# A nanobody against a Bacteroidota exodeoxyribonuclease III

Target, exodeoxyribonuclease III (possibly a single domain): MKLISWNVNGIRAIAQKNFFEDFKNLNPDILCLQETKAQDGQVAETLTHVEGYYLYSNSAGRKGYSGTAILSKTEPLSVINNIGLADHDTEGRVICAEYEQFYLINVYVPIRGTT

Starting binder, a 123-residue nanobody: QVQLQESGGGLVQAGSSLRLACAATGSFSNIYFTGWYRQAPGKQRGMVAIILDSGRTKYADSVKGRFTISRDNAKNTVYLQMNSLKPEDTATYYCHAAAYKRRGTAIAYRFYWGQGTQVTVSS

Structure prediction before any mutation:
Amino acid sequence: MKLISWNVNGIRAIAQKNFFEDFKNLNPDILCLQETKAQDGQVAETLTHVEGYYLYSNSAGRKGYSGTAILSKTEPLSVINNIGLADHDTEGRVICAEYEQFYLINVYVPIRGTT
Amino acid sequence: QVQLQESGGGLVQAGSSLRLACAATGSFSNIYFTGWYRQAPGKQRGMVAIILDSGRTKYADSVKGRFTISRDNAKNTVYLQMNSLKPEDTATYYCHAAAYKRRGTAIAYRFYWGQGTQVTVSS
């Protein structure tokens, strides 16, 4: 099983560059995306060409900010877009996917200030 | 499961019109958008026109003013009216739907494609 985590820093922007070529070469079983910076519908429109994957997206309430997504060859048993905290619910930072033998948690952890 | 069936393709002269239809069948839930994509030999599959669940439409620049997408919800059918056809419009036209469904607390997207219908525009 190939599991990849990728902070794309804007899914629509990277889709104009090498995203699809790199995705094809990587051929992941599961791809975790962070910083999609797009609403769920825009993520779906951008990734509509990715065949053979299920797409799950959790966008922030604020446009052009944060956002997480999972592309999975196997349909998860369940998916939860947050951990029950209000701040995380509005920030689009978490997707938890339940599979037959494990749980997968995709988390965007923002960098606090410039350190 | 959603099944998409295209119809209305064919060979026509430049300047002619065609109307494509895409009938959706099977069990399905909410459709976020439906539309038409096309692929010419040696090219990537690209968006031609989509209609969102809100009724808003989007078009590729190359077809604006010539093509019109419409939806008949009673028949679960989406149409593409293609006017003033050019040789550059020659391609396989694919019906496409992006469905969504609640899975736990998340929204899952599923993508469906038709088998394609050939449109050939001779000069």
């Amino acid at each position: 099983m190939k599991l990849i985590s990728w902070n794309v820093n804007g899914i629509r922007a990277i889709a104009q560059k090498n995203f699809f070529e790199d995705f094809k070469n990587l051929n992941p079983d599961i791809l975790c995306l962070q910083e999609t910076k797009a609403q769920d519908g825009q993520v779906a429109e951008t990734l509509t060409h990715v065949e053979g994957y299920y797409l799950y997206s959790n966008s922030a309430g604020r446009k052009g900010y944060s956002g997480t997504a999972i592309l999975s060859k196997t349909e998860p048993l369940s998916v939860i877009n947050n951990i029950g905290l209000a701040d995380h619910d509005t920030e689009g930072r978490v997707i938890c996917a339940e599979y037959e033998q494990f749980y997968l948690i995709n988390v965007y952890v923002p960098i606090r200030g410039t350190t | 499961q959603v099944q998409l069936q295209e119809s209305g393709g064919g060979l026509v002269q430049a300047g002619s019109s065609l109307r494509l239809a895409c009938a959706a069948t099977g069990s399905f839930s909410n459709i976020y958008f439906t539309g038409w994509y096309r692929q010419a030999p040696g090219k990537q599959r690209g968006m031609v026109a989509i209609i969102l669940d809100s009724g808003r439409t989007k078009y590729a620049d190359s077809v604006k003013g010539r093509f019109t997408i419409s939806r008949d919800n009673a028949k679960n059918t989406v149409y593409l009216q293609m006017n003033s056809l050019k040789p550059e419009d020659t391609a396989t036209y694919y019906c496409h739907a992006a469905a969504y469904k609640r899975r736990g607390t998340a929204i899952a997207y599923r993508f469906y494609w038709g088998q394609g219908t050939q449109v050939t525009v001779s000069s």

The site on the target spans a helical stretch from D40 to L47, the following loop, a strand from Y54 to N58, and the region around N81. The binder's CDR3 runs along the strand, pairing backbone to backbone, while CDR1 and CDR2 face the helix and framework residues meet the loop. Residues are numbered sequentially along each chain, not by an antibody scheme.

Every structure and binding outcome here comes from computation, and none has been measured. Each mutant is made from, and compared with, the best design so far.

## The middle of CDR3 and CDR1

A106I enlarges a CDR3 alanine that touches only the target's N81. The mutation is predicted to strengthen binding greatly and is carried forward. I106 reaches target residues Y56, N58, V79, I80, N81 and I95, and the binder's R103 now rests against V79. The branched hydrocarbon probably fills a largely nonpolar hollow that a methyl group leaves empty.

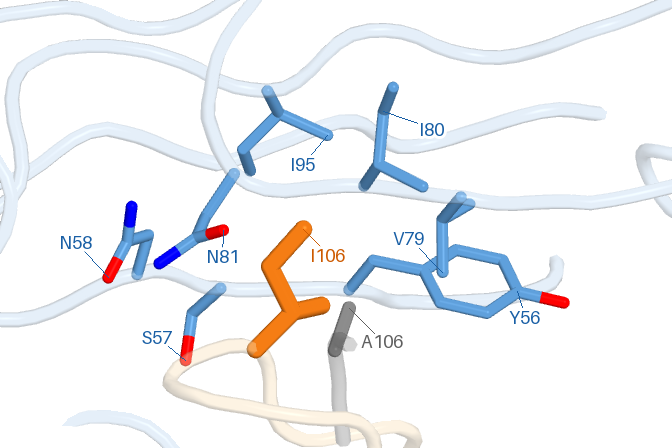
A106I near target Y56, N58, V79, I80, N81 and I95, with the old side chain gray, the new one orange and the target's residues blue. In every panel, a dashed line is a polar contact in that particular model; only those that persist from model to model count as bonds in the text.

F33R puts a positive charge in CDR1, where phenylalanine lies against A44 and E45 of the target helix. Predicted binding is reduced, and F33 stays. R33 forms a salt bridge with E45, but the binder's K58 loses its own bridge to that glutamate, and the binder's Y32 leaves the helix. The new ion pair seems merely to replace an existing one, at the cost of aromatic packing.

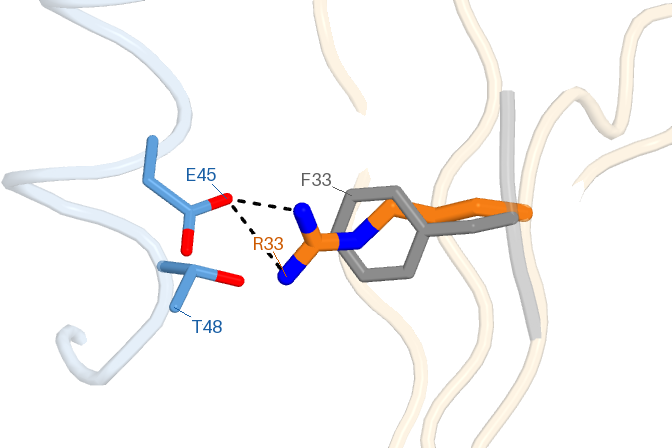
F33R beside target E45 and T48, with the old binder laid onto the new pose.

F33P replaces the same ring, with its contacts to target A44 and E45, by proline. This mutant underperforms badly in silico. P33 makes no lasting contact with the target, and the binder's Y32 again loses its hold. Both substitutions suggest that the phenyl ring seats CDR1 on the helix, and proline may also distort the loop's backbone.

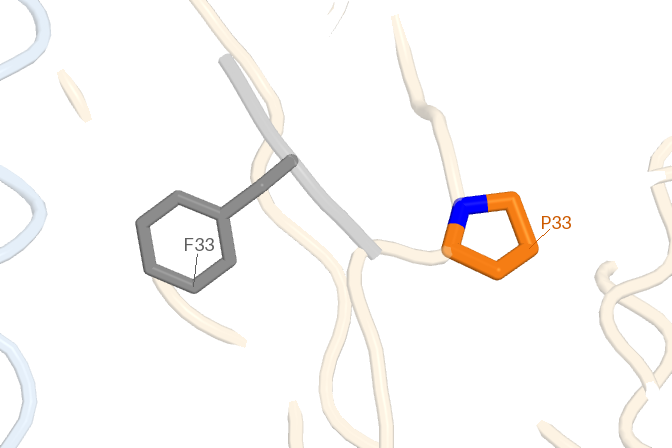
F33P, with the old binder laid onto the new pose and no target residue close enough to draw.

## The strand edge and CDR2

T105S removes a methyl group from a CDR3 threonine that hydrogen-bonds to the target's N58 and N81. Predicted binding is unchanged, so threonine is retained. Serine makes the same bonds, which suggests that the methyl adds little.

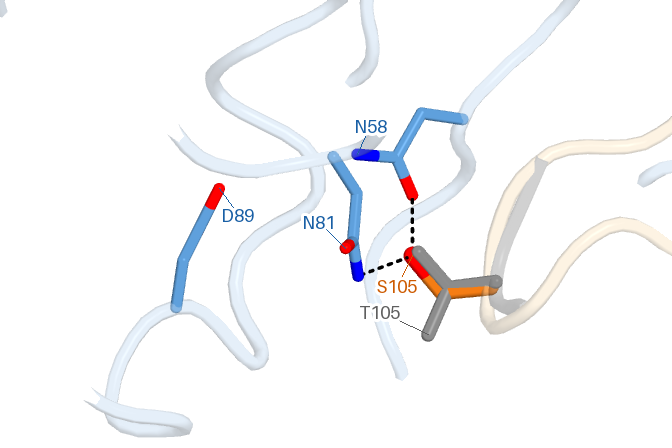
T105S with target N58, N81 and D89.

I107L moves the branch point of a CDR3 residue whose side chain touches target D40 and whose backbone pairs with S57. The mutant performs about as well in silico and is not adopted. L107 gives up the D40 contact but preserves the pairing, which needs no particular side chain and may be this position's main contribution.

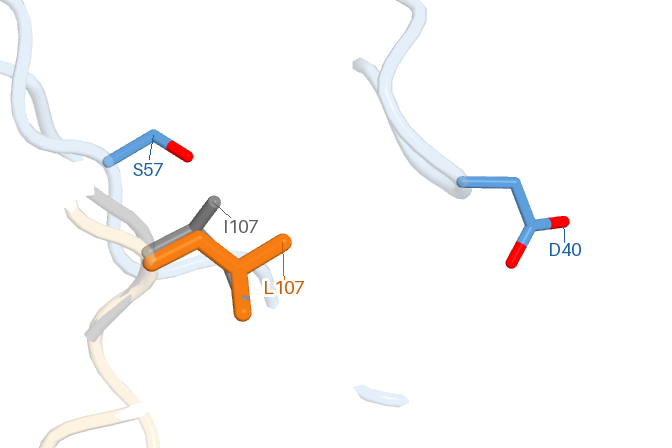
I107L with target D40 and S57.

L52Y/I107V combines two mutations: CDR2's L52 has no regular contact with the target, while I107 meets D40 and S57 as before. The pair is predicted to strengthen binding, and both are carried forward. Y52 lies against the target's E45 and hydrogen-bonds to it, and V107 keeps the contacts of isoleucine. The binder's Y109 also gains a bond to the backbone of target G41. Tyrosine's reach to the acidic side chain is a plausible explanation, but neither mutation is tested alone.

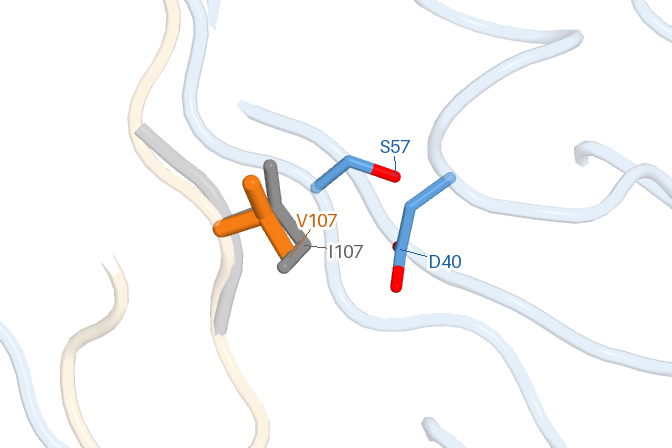
I107V, one mutation of the pair, with target D40 and S57.

T105S returns in this new background, where the threonine both bonds to target N58 and N81 and packs against N81. Again there is no appreciable change in predicted binding, and T105 remains. Serine retains the bonds without the packing, so that packing appears dispensable.

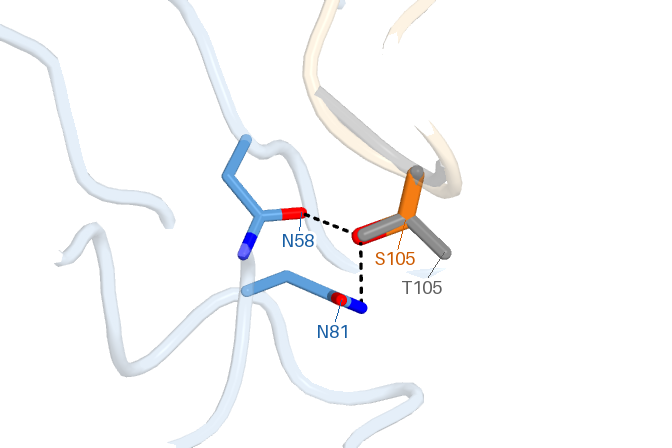
T105S with target N58 and N81.

## The hollow and the helix face

I106F/F111Y alters two CDR3 residues. I106 occupies the hollow by target V79 and I95, and F111 nestles among target A44, L47, T48 and L55. Predicted binding is sharply reduced, and the pair is dropped. The complex cannot be modelled with confidence, so there are no new contacts to interpret. A rigid ring may fit the hollow poorly, or the added hydroxyl may disturb a nonpolar patch; this mutant cannot tell the two apart.

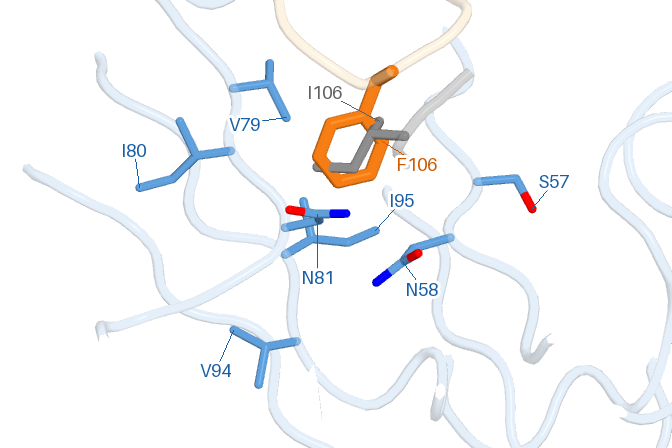
I106F, one mutation of the pair, near target N58, V79, I80, N81 and I95.

Y32E exchanges a CDR1 tyrosine that touches the target's G41 for a glutamate. It outperforms the best design so far in silico and takes its place. E32 still touches G41. Against target E45, the binder's I50 gains packing while Y52 loses it but keeps its hydrogen bond. These small shifts do not explain the gain, and an acid so near target D40 and E45 is not an obvious match.

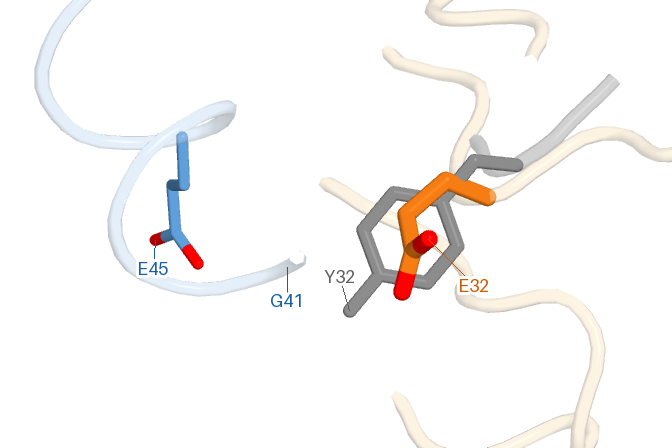
Y32E with target G41 and E45.

Y109W enlarges a CDR3 tyrosine that packs against target D40, A44 and L55, hydrogen-bonds to the backbone of D40 and G41, and pairs its own backbone with L55. Predicted binding holds level, and tyrosine is kept. W109 covers the same surface plus G41, trading the bonds to the helix for one to S57. A broad ring between helix and strand seems to matter more than the exact hydrogen-bond partner.

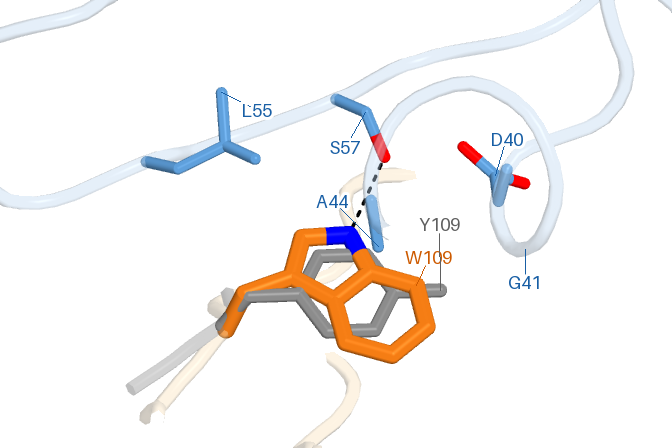
Y109W with target D40, G41, A44, L55 and S57.

Y109R replaces that ring, wedged between the target's helix and L55, with a flexible, charged chain. The mutation is predicted to weaken binding severely. R109 bonds to S57 and to the backbones of D40 and L55, but forms no salt bridge with D40 and no longer packs on L55. The binder's E32, F33 and I50 also lose contacts with the helix. Polar bonds evidently do not make up for the ring, which may steady the neighboring loops as well.

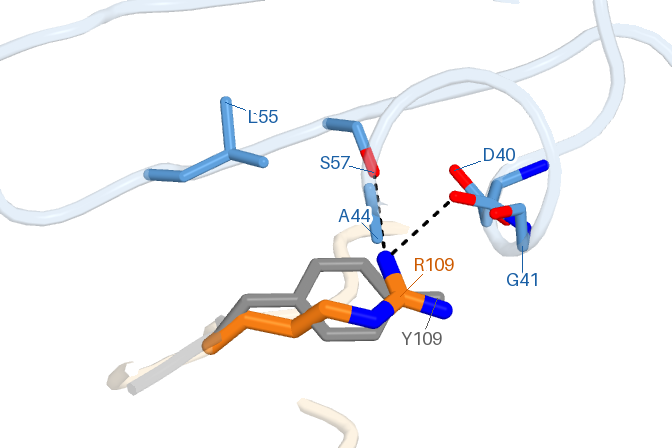
Y109R with target D40, G41, A44, L55 and S57.

## CDR3 along the target's strands

T105Q lengthens the binder's polar residue that bonds to target N58 and N81. In silico the mutant neither gains nor loses, and it is set aside. Q105 keeps its bond and packing with N81 but lets go of N58. Together with the serine mutants, this points to a tolerant position where the N58 bond is optional.

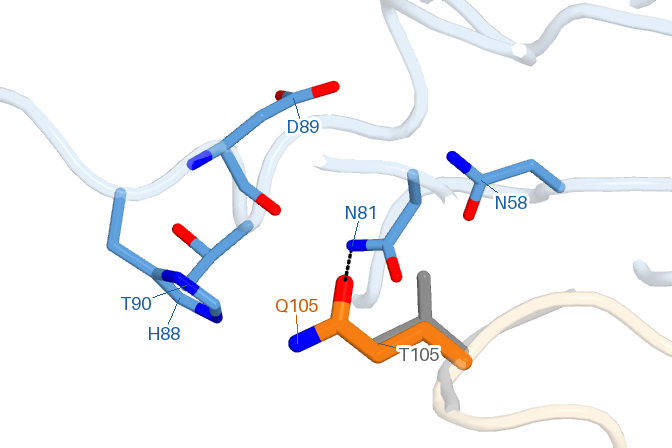
T105Q with target N58, N81, H88, D89 and T90.

I106W brings the largest side chain to the hollow, where isoleucine reaches as far as target I80 and I95. Predicted binding is reduced. W106 still touches Y56, N58, V79 and N81, but misses I80 and I95, and the binder's R103 and T105 lose packing nearby. The flat indole probably cannot enter as isoleucine does, and a new salt bridge from the binder's R102 to target D40 does not offset the loss.

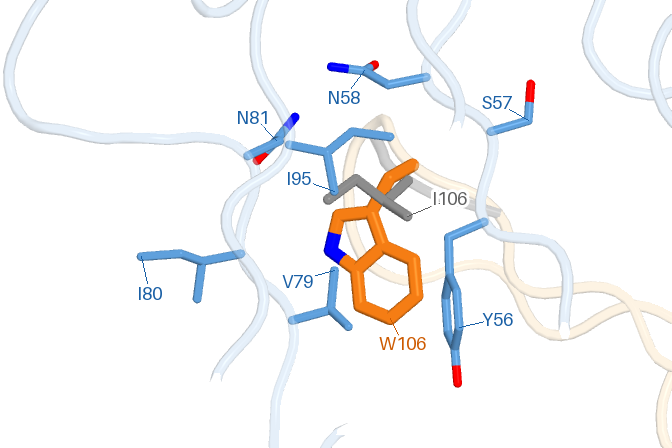
I106W near target Y56, N58, V79, I80, N81 and I95.

V107T/F111Y adds a hydroxyl at each of two CDR3 positions. V107 touches target D40 and pairs with S57, while F111 sits among A44, L47, T48 and L55. Predicted binding is essentially the same, and neither mutation is adopted. T107 gains a hydrogen bond to D40, and Y111 bonds to the backbone of A44 but loses L55. The new bonds may only repay the cost of taking polar groups out of water. Since Y111 is tolerated here, I106F becomes the likelier cause of the earlier double mutant's large decline, although the accompanying mutations and backgrounds differ.

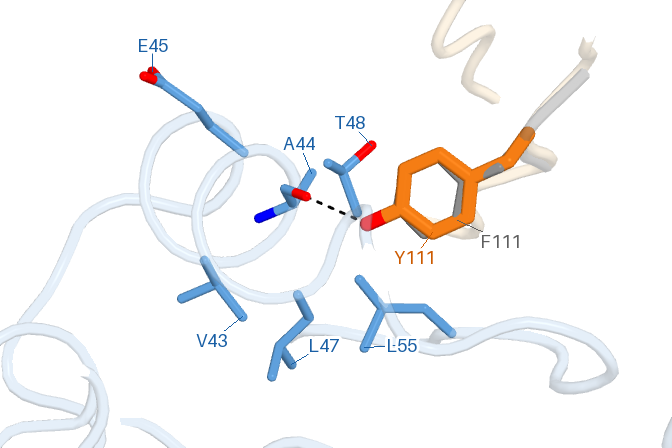
F111Y, one mutation of the pair, near target A44, L47, T48 and L55.

I106L/Y109H changes both the isoleucine in the target's hollow and the tyrosine against D40, A44 and L55. This mutant underperforms in silico. L106 keeps target V79, I80, N81 and I95 but loses Y56 and N58. H109 retains the packing and adds contacts with Y56 and S57, yet no longer bonds to the helix backbone. Leucine's different branching or histidine's smaller, more polar ring could be responsible, and their effects cannot be separated.

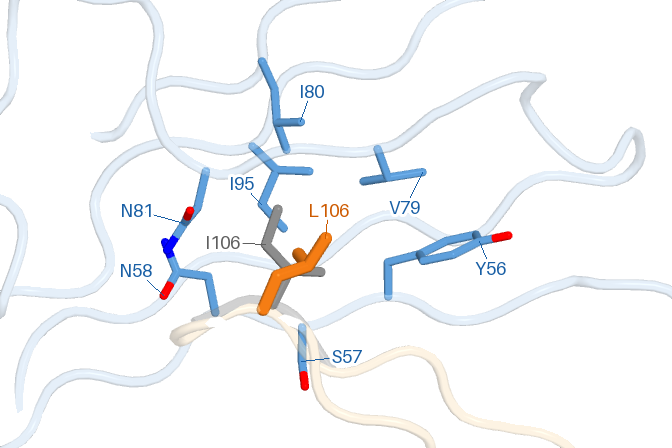
I106L, one mutation of the pair, near target Y56, N58, V79, I80, N81 and I95.

I106N puts an amide of similar size where isoleucine meets target V79, I80, I95 and their neighbors. A steep drop in predicted binding follows. N106 hydrogen-bonds to N81 and still touches Y56 and V79, but loses N58, I80 and I95. One polar bond appears to be poor compensation for the nonpolar contacts given up.

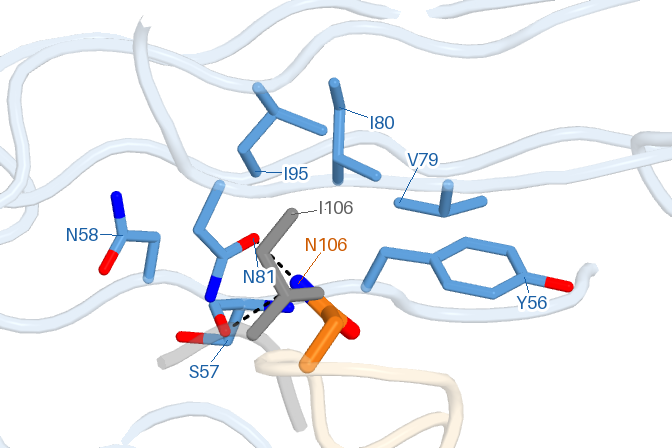
I106N near target Y56, N58, V79, I80, N81 and I95.

Y109G removes the binder's side chain that spans target D40, G41, A44 and L55. The mutant falls far behind in silico. Only the backbone pairing with L55 survives at this position, and the binder's E32 and R103 lose contacts too. Strand pairing alone seems insufficient without a ring to fill the space, and glycine may also loosen CDR3.

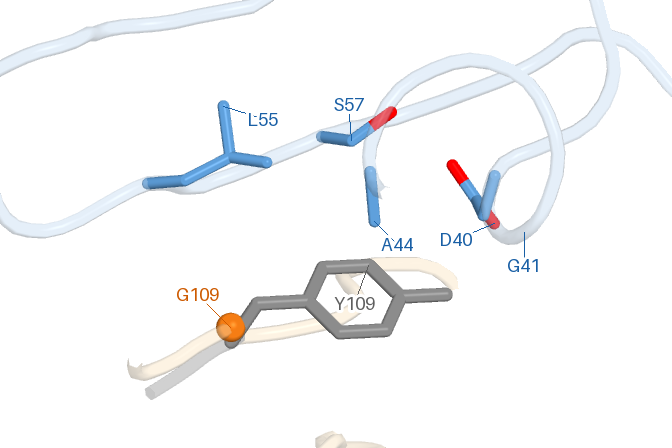
Y109G with target D40, G41, A44, L55 and S57.

## What the target wants

The best design overall carries Y32E/L52Y/A106I/I107V. It has a confidently modelled interface and is predicted to bind far more strongly than the starting nanobody.

Final binder: QVQLQESGGGLVQAGSSLRLACAATGSFSNIEFTGWYRQAPGKQRGMVAIIYDSGRTKYADSVKGRFTISRDNAKNTVYLQMNSLKPEDTATYYCHAAAYKRRGTIVAYRFYWGQGTQVTVSS

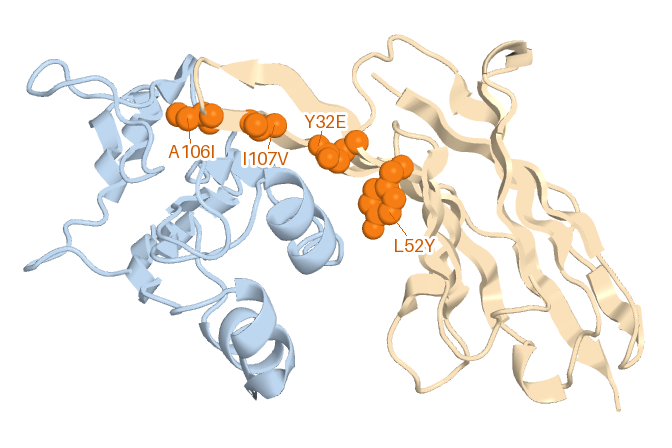
The whole final complex, with the target pale blue, the binder pale orange and the side chains that differ from the start as orange spheres.

The predictions favor a CDR3 that pairs with the target strand at L55 and S57 and anchors itself with well-fitted side chains. Binder position 106 does best with isoleucine, reaching target I80 and I95. Position 109 wants a large aromatic ring, tyrosine or tryptophan, between helix and strand. F111 covers the patch around target L47, and tyrosine is tolerated there alongside T107.

At the helix, the predictions favor the binder's F33, with Y52 and K58 supplying polar partners for target E45, although Y52 is tested only together with V107. Glutamate is preferred to tyrosine at binder position 32, for unclear reasons. Position 105 accepts threonine, serine or glutamine, and 107 accepts several modestly sized side chains. The binder's Y37, R45 and H96 hold the target's T48 to E51 loop but are never varied.

The choices to avoid, by these predictions, are small, polar or bulky aromatic residues at 106, arginine or glycine at 109, and arginine or proline at 33. On this target, a new hydrogen bond or salt bridge is not expected to make up for lost packing at those positions.